The site on bacterial adenosylcobinamide kinase presents a binder with mixed chemistry. A tryptophan, a histidine and a leucine offer surface to cover, while arginines and a lysine nearby carry positive charge, and loop backbones offer hydrogen bonds. All structures and binding outcomes here are computed from models of the complex, and none is measured.

Target sequence: MQLFIGGAWSGKRRAVTERFASPHWHSAYQGHALAEWPVAAASARCLVLEGWERWIAARLAGEADDDKLRQALSRELDTLNAWEAGQGREVVLIMLEMGRGIVPLSPEKRRLRDLNGWLAQDAAARCERVWYVRHGLYRSLKSPRE

The starting design, a 72-residue minibinder: QFEFTEEEFEEFFREFVEVEGNTSPNAFERHVRRVLKNQKEDGEEPETEEDEEYVQFLKSALQYLHHNYHHQ

This is the structural model for those sequences.
């Protein structure tokens, strides 16, 4: 899998479209639920999942145990990685870098920031390529051997 | 926190040159304008006042570029 991570306004979508020719978008910003990605995968070879911070936010009220939420998200990453192992398939993850502000957040916003940070770490550990996106530019943070 | 300085501008321009391999101030200006445009179309919500400060930084970078690299 490949991960594109950066702050708001960094150009993450453009970085993906420059590197992947005809990605299929599974986007929380377009109202798609995370669990619906297998439907999108049925017709795609390159699947892009974005808006993970919205998928996390949608689950906060229904689950007070952050470790359970983190584990559920990690299982989804493992399922995506297994799907990618099929022929001619690729998974691309776009994740928002949070925590640019210094001011303390409400308890729910802190949970979102922490879960999003843990998700980014768990995704980076699973991806063979990780790109940092800033100022409309992107750089490799992690690449395959060789 | 995104106060415009010559050092911040030069660091941004240097990064553009390193990644894109293009030293043209006109190419850099087009790039900065593209970043400004993309912020309005992404569907990502601005998180804080820092996002507004970043937009102002980009606008200041365009003004600085116009005054210092296009007037020869």
């Amino acid at each position: 899998m490949q991960l594109f991570i950066g702050g708001a306004w960094s150009g993450k979508r453009r970085a993906v479209t420059e590197r992947f020719a005809s990605p299929h978008w599974h986007s929380a910003y377009q109202g798609h639920a995370l669990a619906e990605w297998p439907v999108a995968a049925a017709s795609a070879r390159c699947l892009v999942l974005e808006g993970w911070e919205r998928w996390i936010a949608a689950r906060l009220a229904g689950e007070a145990d952050d470790d359970k939420l983190r584990q559920a998200l990690s299982r989804e990453l493992d399922t995506l990685n297994a799907w990618e192992a099929g022929q001619g398939r690729e998974v691309v993850l776009i994740m928002l870098e949070m925590g640019r502000g210094i001011v303390p957040l409400s308890p729910e916003k802190r949970r979102l920031r922490d879960l999003n940070g843990w998700l980014a770490q768990d995704a980076a550990a699973r991806c063979e390529r990780v790109w940092y996106v800033r100022h409309g530019l992107y750089r490799s943070l992690k690449s395959p051997r060789e | 926190q995104f106060e415009f300085t010559e050092e911040e501008f030069e660091e941004f321009f240097r990064e553009f040159v390193e990644v894109e391999g293009n030293t043209s101030p006109n190419a850099f200006e087009r790039h900065v304008r593209r970043v400004l445009k993309n912020q309005k179309e992404d569907g990502e919500e601005p998180e804080t006042e820092e996002d507004e400060e970043y937009v102002q930084f980009l606008k200041s970078a365009l003004q600085y570029l116009h005054h210092n690299y296009h007037h020869q």

Each round alters the reference, meaning the best design so far, and is judged against it.

Round 1 makes the replacement E47N in the binder loop between helices 2 and 3, where E47 has no lasting contact with the target. Binding after E47N is predicted to be far weaker. The variant cannot be placed reliably on the target, and the contacts do not explain the loss.

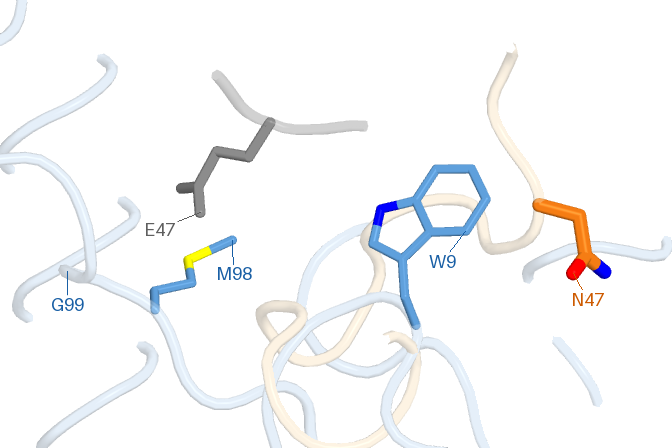
E47N laid onto the earlier design's pose near target W9, M98 and G99, with the old side chain gray, the new one orange and target residues blue. Only one of the repeated predictions is pictured each time, with dashes for its possible hydrogen bonds; a bond that most other predictions lack is treated as absent in the text.

Round 2 tries F16E in helix 1, where the phenylalanine rests on target L137. Following F16E, the target is expected to be bound far less well than by the reference. No dependable pose emerges, probably because a carboxylate is a poor substitute for an aromatic ring against leucine.

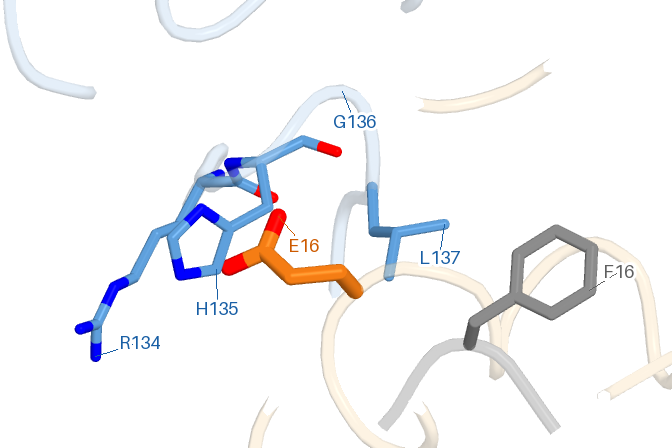
F16E laid onto the earlier design's pose, with target R134, H135, G136 and L137.

Round 3 tests D42K at a loop aspartate that only grazes target R13 and Y29. The variant is predicted to bind less strongly than the reference. Its placement is uncertain, but a positive charge near target R13 may be unwelcome.

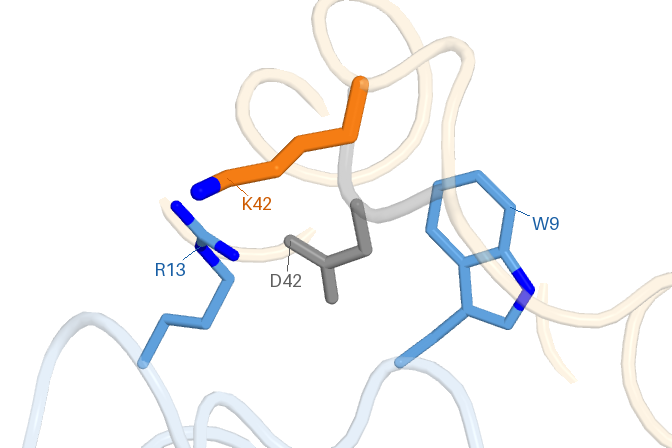
D42K with target W9 and R13.

Round 4 introduces Q39E in helix 2, where the glutamine lies against target W9. In the model, the replacement appears neutral and is not kept. E39 makes no consistent contact, suggesting that the glutamine contributes little.

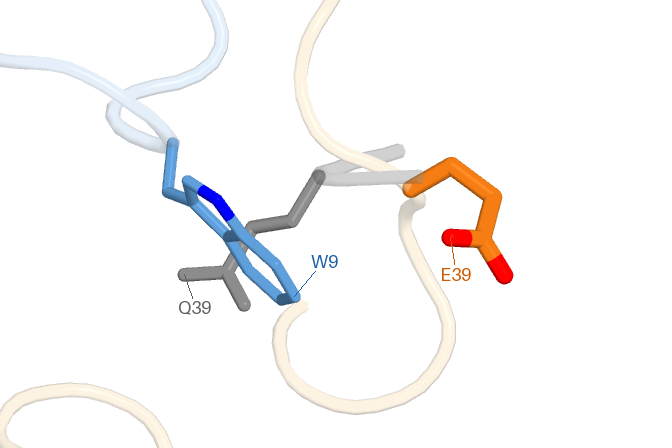
Q39E beside target W9.

Round 5 changes the same neighbor of target W9 with Q39I. The modelled interface is plausibly more stable, and this variant becomes the reference. I39 still meets W9, and a branched hydrocarbon probably suits the indole better than an amide or carboxylate does. Binder R34 also leaves the like-charged target R14, which may help, while binder E44 loses touch with target Y29.

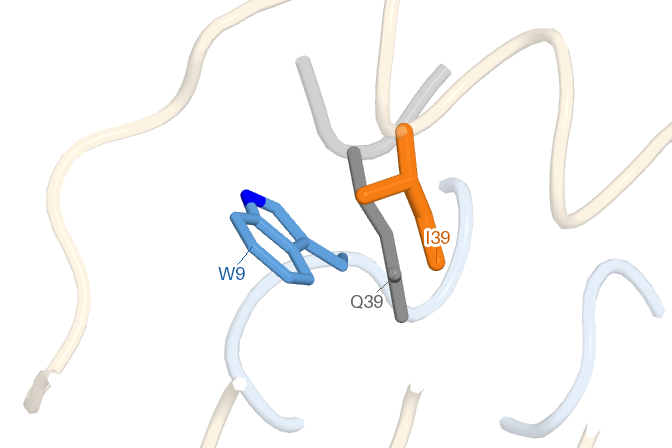
Q39I beside target W9.

Round 6 makes E44Q in the loop, where the glutamate now leans on target W9. The prediction is a binder likely on par with the reference, which stays. Q44 lies against target R13, while binder E45 and D51 gain hydrogen bonds to target W9 and binder Y54 settles against it. These added contacts bring no evident benefit.

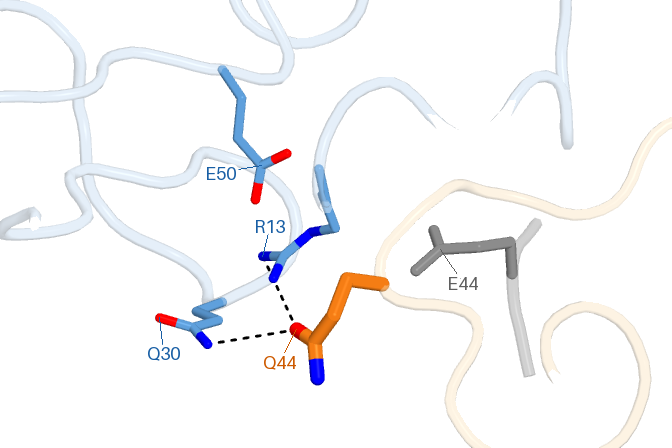
E44Q with target R13, Q30 and E50, the old binder laid onto the new pose.

Round 7 shortens that glutamate beside target W9 with E44D. Predicted binding after E44D is about the same. D44 has no regular partner, so the glutamate's contact seems dispensable.

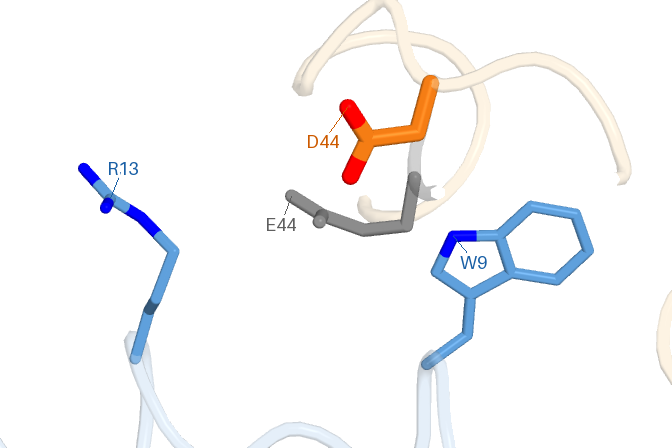
E44D with target W9 and R13.

Round 8 reverses a charge in helix 3 with D51R, where the aspartate touches target W9. Following D51R, the target is expected to be bound far better, and the replacement is carried forward. R51 lies against W9, and binder E50 and Y54 join it as binder V55 withdraws. Arginine's long chain and flat, cationic tip can cover an indole well, which may explain the gain.

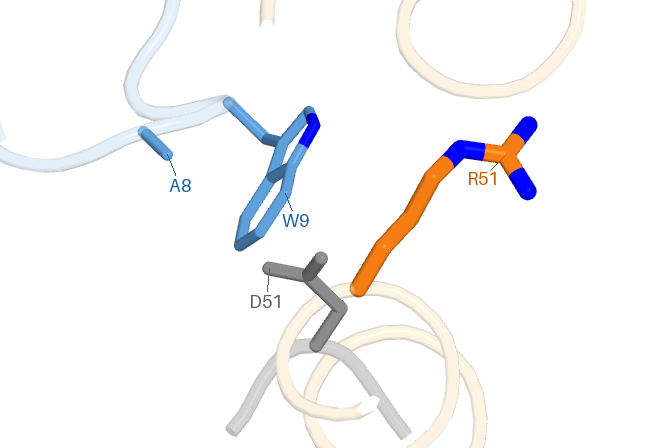
D51R with target A8 and W9.

Round 9 tries H31Q in helix 2. The histidine hydrogen bonds to the backbone of target H135 and sits against G136 and L137. The variant is computed to bind less strongly than the reference. Q31 keeps the hydrogen bond and the leucine contact but loses G136, so the ring's shape probably matters too.

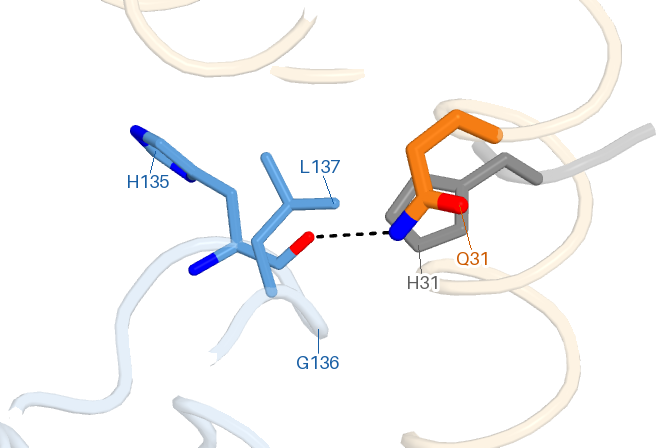
H31Q with target H135, G136 and L137.

Round 10 pairs F12T with E44I. In helix 1, F12 rests on target H135, while loop residue E44 touches target R13 and Y29 and lies near the like-charged target E50. The pair appears to compromise predicted binding and is dropped. T12 touches H135 and hydrogen bonds to it, I44 meets target R13, Y29 and Q30, and binder E45 reaches Y29. Losing the aromatic ring may be the cost, although this round cannot separate the replacements.

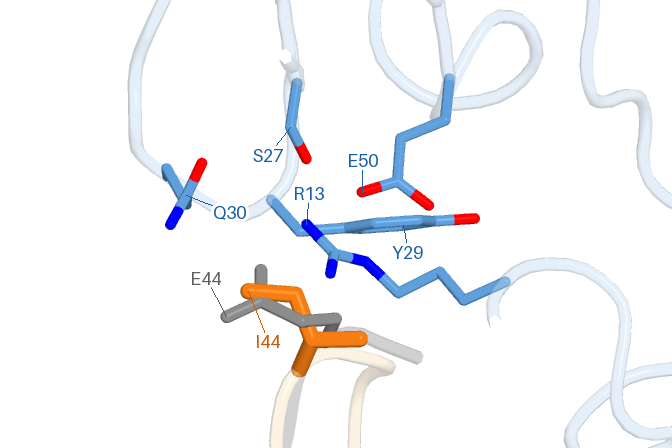
E44I with target R13, S27, Y29, Q30 and E50.

Round 11 makes Y54E in helix 3, where the tyrosine touches target W9 and H135 and hydrogen bonds to the latter. The modelled interface is plausibly more stable, and the variant becomes the reference. E54 retains the hydrogen bond and the W9 contact. Binder F12, V35 and P46 gain contact with target L137, G136 and R54 respectively, while binder E8 loses a salt bridge to target R134 and binder E50 leaves W9. A smaller partner for H135 may let the surrounding residues sit closer.

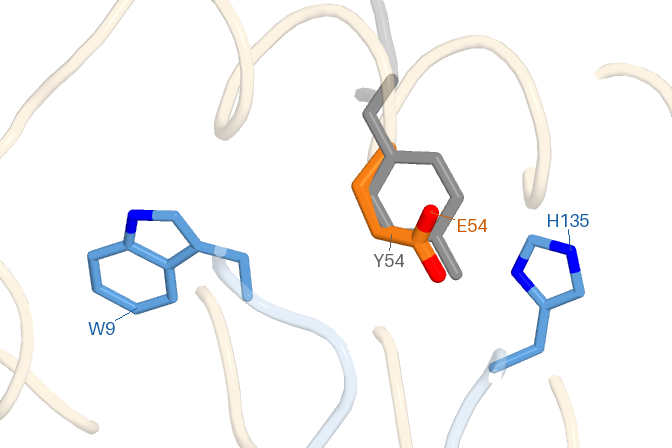
Y54E with target W9 and H135.

Round 12 tests E15D in helix 1, where the glutamate lies along target L137. The binder is predicted to be roughly on par with the reference, so E15 stays. D15 exchanges that contact for a salt bridge to target R139, and binder E54 comes off target W9. The gains and losses may cancel.

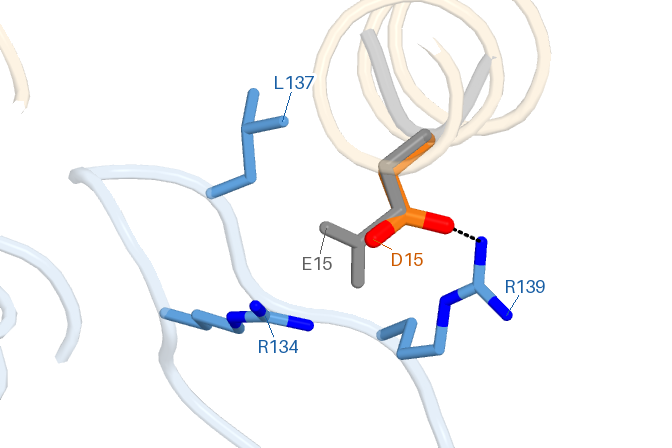
E15D with target R134, L137 and R139.

Round 13 combines E44V and E47G in the loop, where E44 touches target R13 and E47 has no settled partner. Binding after these replacements is predicted to be stronger, and both enter the reference. V44 fits against target R13, Y29 and Q30, the G47 backbone hydrogen bonds to target W9, and binder D42 gains a salt bridge to R13. Glycine may permit a useful turn while valine supplies nonpolar surface, but neither is tested alone.

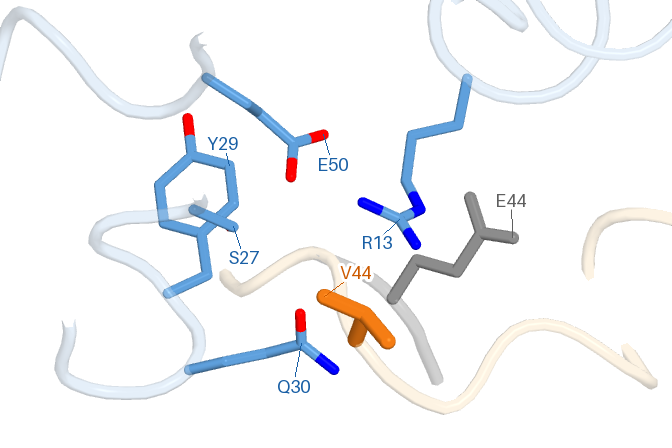
E44V with target R13, S27, Y29, Q30 and E50.

Round 14 introduces E20K in helix 1, where the glutamate just brushes target L137. Following E20K, the target is expected to be bound about as well as by the reference, which is unchanged. K20 lies against the leucine, apparently too peripherally to matter.

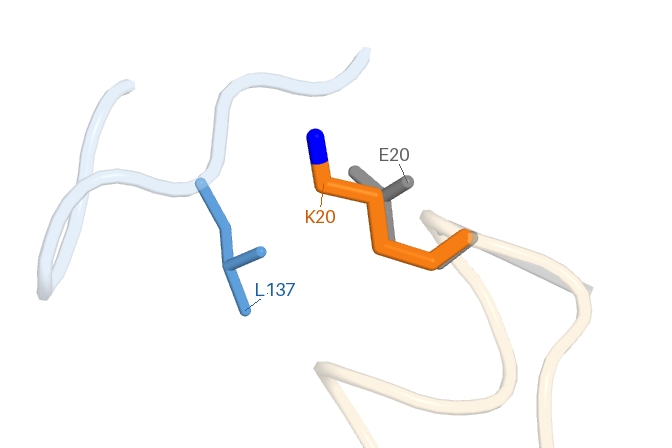
E20K beside target L137.

Round 15 pairs D42E with E45Q. Both loop residues touch target W9. D42 forms a salt bridge with target R13, while E45 forms one with target K12 and hydrogen bonds to the W9 backbone. The variant is predicted to bind less strongly than the reference. E42 preserves the aspartate's contacts, but Q45 loses its salt bridge and hydrogen bond, and binder V44 lifts off target R13, Y29 and Q30. The missing charge may loosen the loop, though the longer side chain at 42 could also displace it.

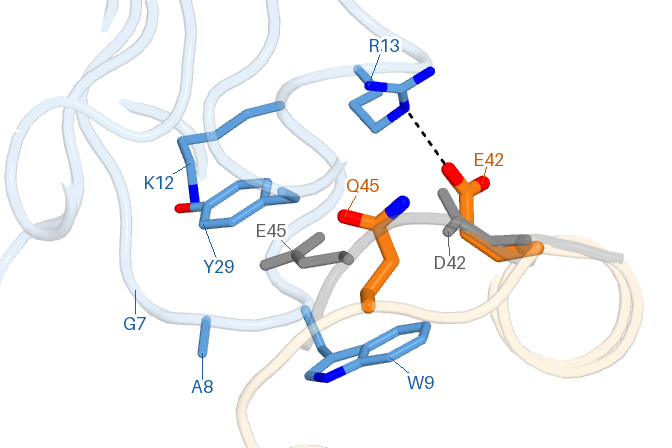
D42E and E45Q with target G7, A8, W9, K12, R13 and Y29.

Round 16 makes N22D in the loop after helix 1, where the asparagine does not engage the target. The replacement appears neutral in the model and is not kept. D22 likewise finds no partner, which probably explains the indifference.

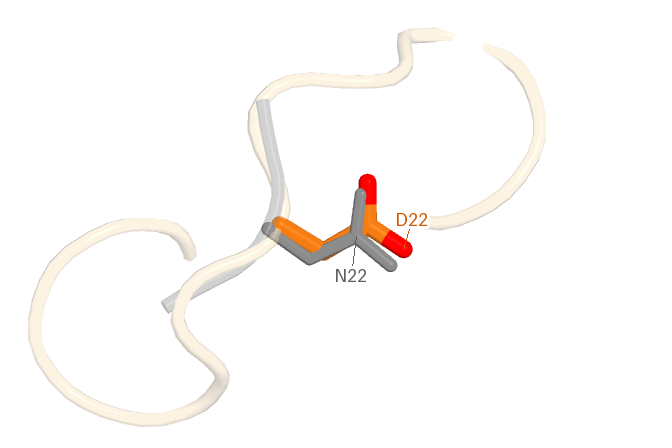
N22D, with no target residue close enough to draw.

Round 17 tries F12V, where the phenylalanine now spans target H135 and L137. The computed interface is plausibly less stable. V12 reaches only H135, and binder V19 also loses L137, although binder E54 gains packing against H135. Together with the F12T pair, this suggests that position 12 needs a large side chain.

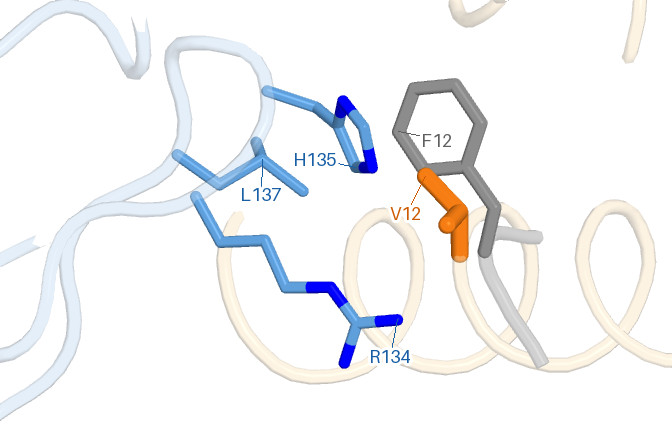
F12V with target R134, H135 and L137.

Round 18 tests E50A in binder helix 3, where the glutamate rests on target A8. Predicted binding is likely on par with the reference, and E50 stays. A50 only skims target A8 and W9, so the longer side chain seems to add little.

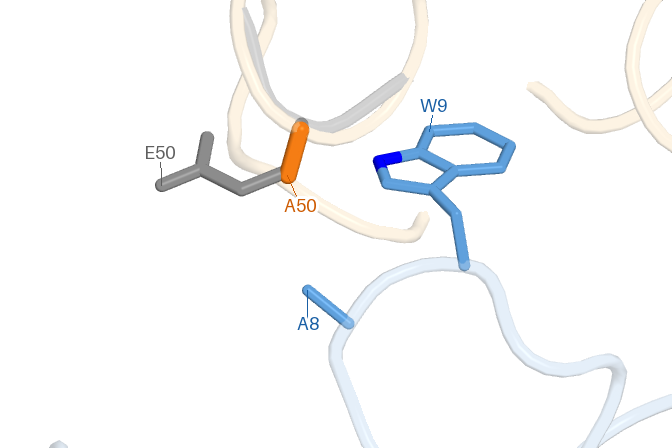
Binder E50A with target A8 and W9.

Round 19 introduces Q56A at a helix 3 glutamine with no persistent target contact. Binding after Q56A is predicted to be about the same, and the reference stands. A56 makes no such contact either, consistent with a position outside the interface.

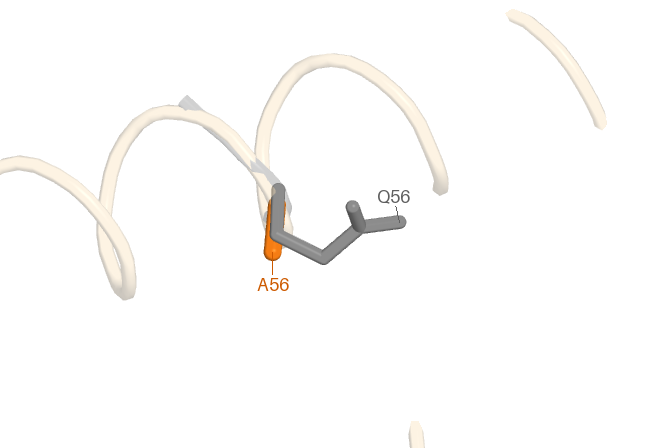
Q56A, with no target residue near enough to show.

The best design overall is the one from round 13, carrying Q39I, E44V, E47G, D51R and Y54E. It is predicted to bind far better than the start, and its interface is modelled with confidence.

Its sequence: QFEFTEEEFEEFFREFVEVEGNTSPNAFERHVRRVLKNIKEDGVEPGTEEREEEVQFLKSALQYLHHNYHHQ

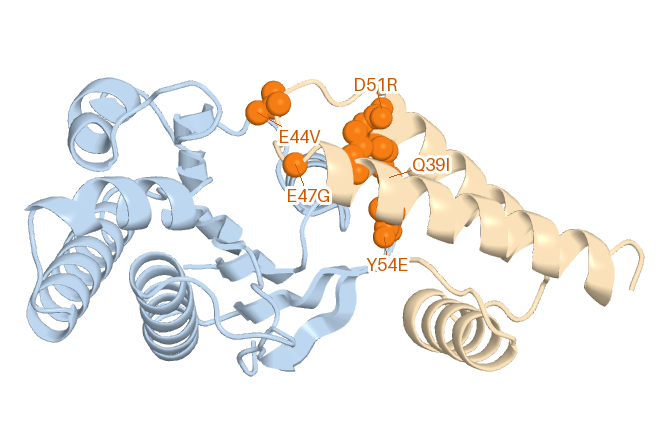
The whole final complex, with the target pale blue, the binder pale orange and the side chains that differ from the start as orange spheres.

The predictions favor a binder that covers both target W9 and the target stretch from H135 to L137. Along that stretch, they prefer large aromatic side chains at binder positions 12 and 16 and a histidine at 31, which combines packing with a hydrogen bond to the target backbone. Binder V19, V35 and F57 add nonpolar contact, though none is varied. At binder position 54, glutamate is preferred to tyrosine as the hydrogen-bonding partner of H135. Around target W9, the favored binder residues are isoleucine at 39 and, above all, arginine at 51.

In the binder loop, the predictions favor keeping D42 and E45 opposite target R13 and K12, with V44 and G47 taken as a pair. They argue against a small side chain at 12, a carboxylate at 16, glutamine at 31, lysine at 42 and asparagine at 47. The replacements tried at binder positions 15, 20, 22, 50 and 56 make little predicted difference, even where they add a contact.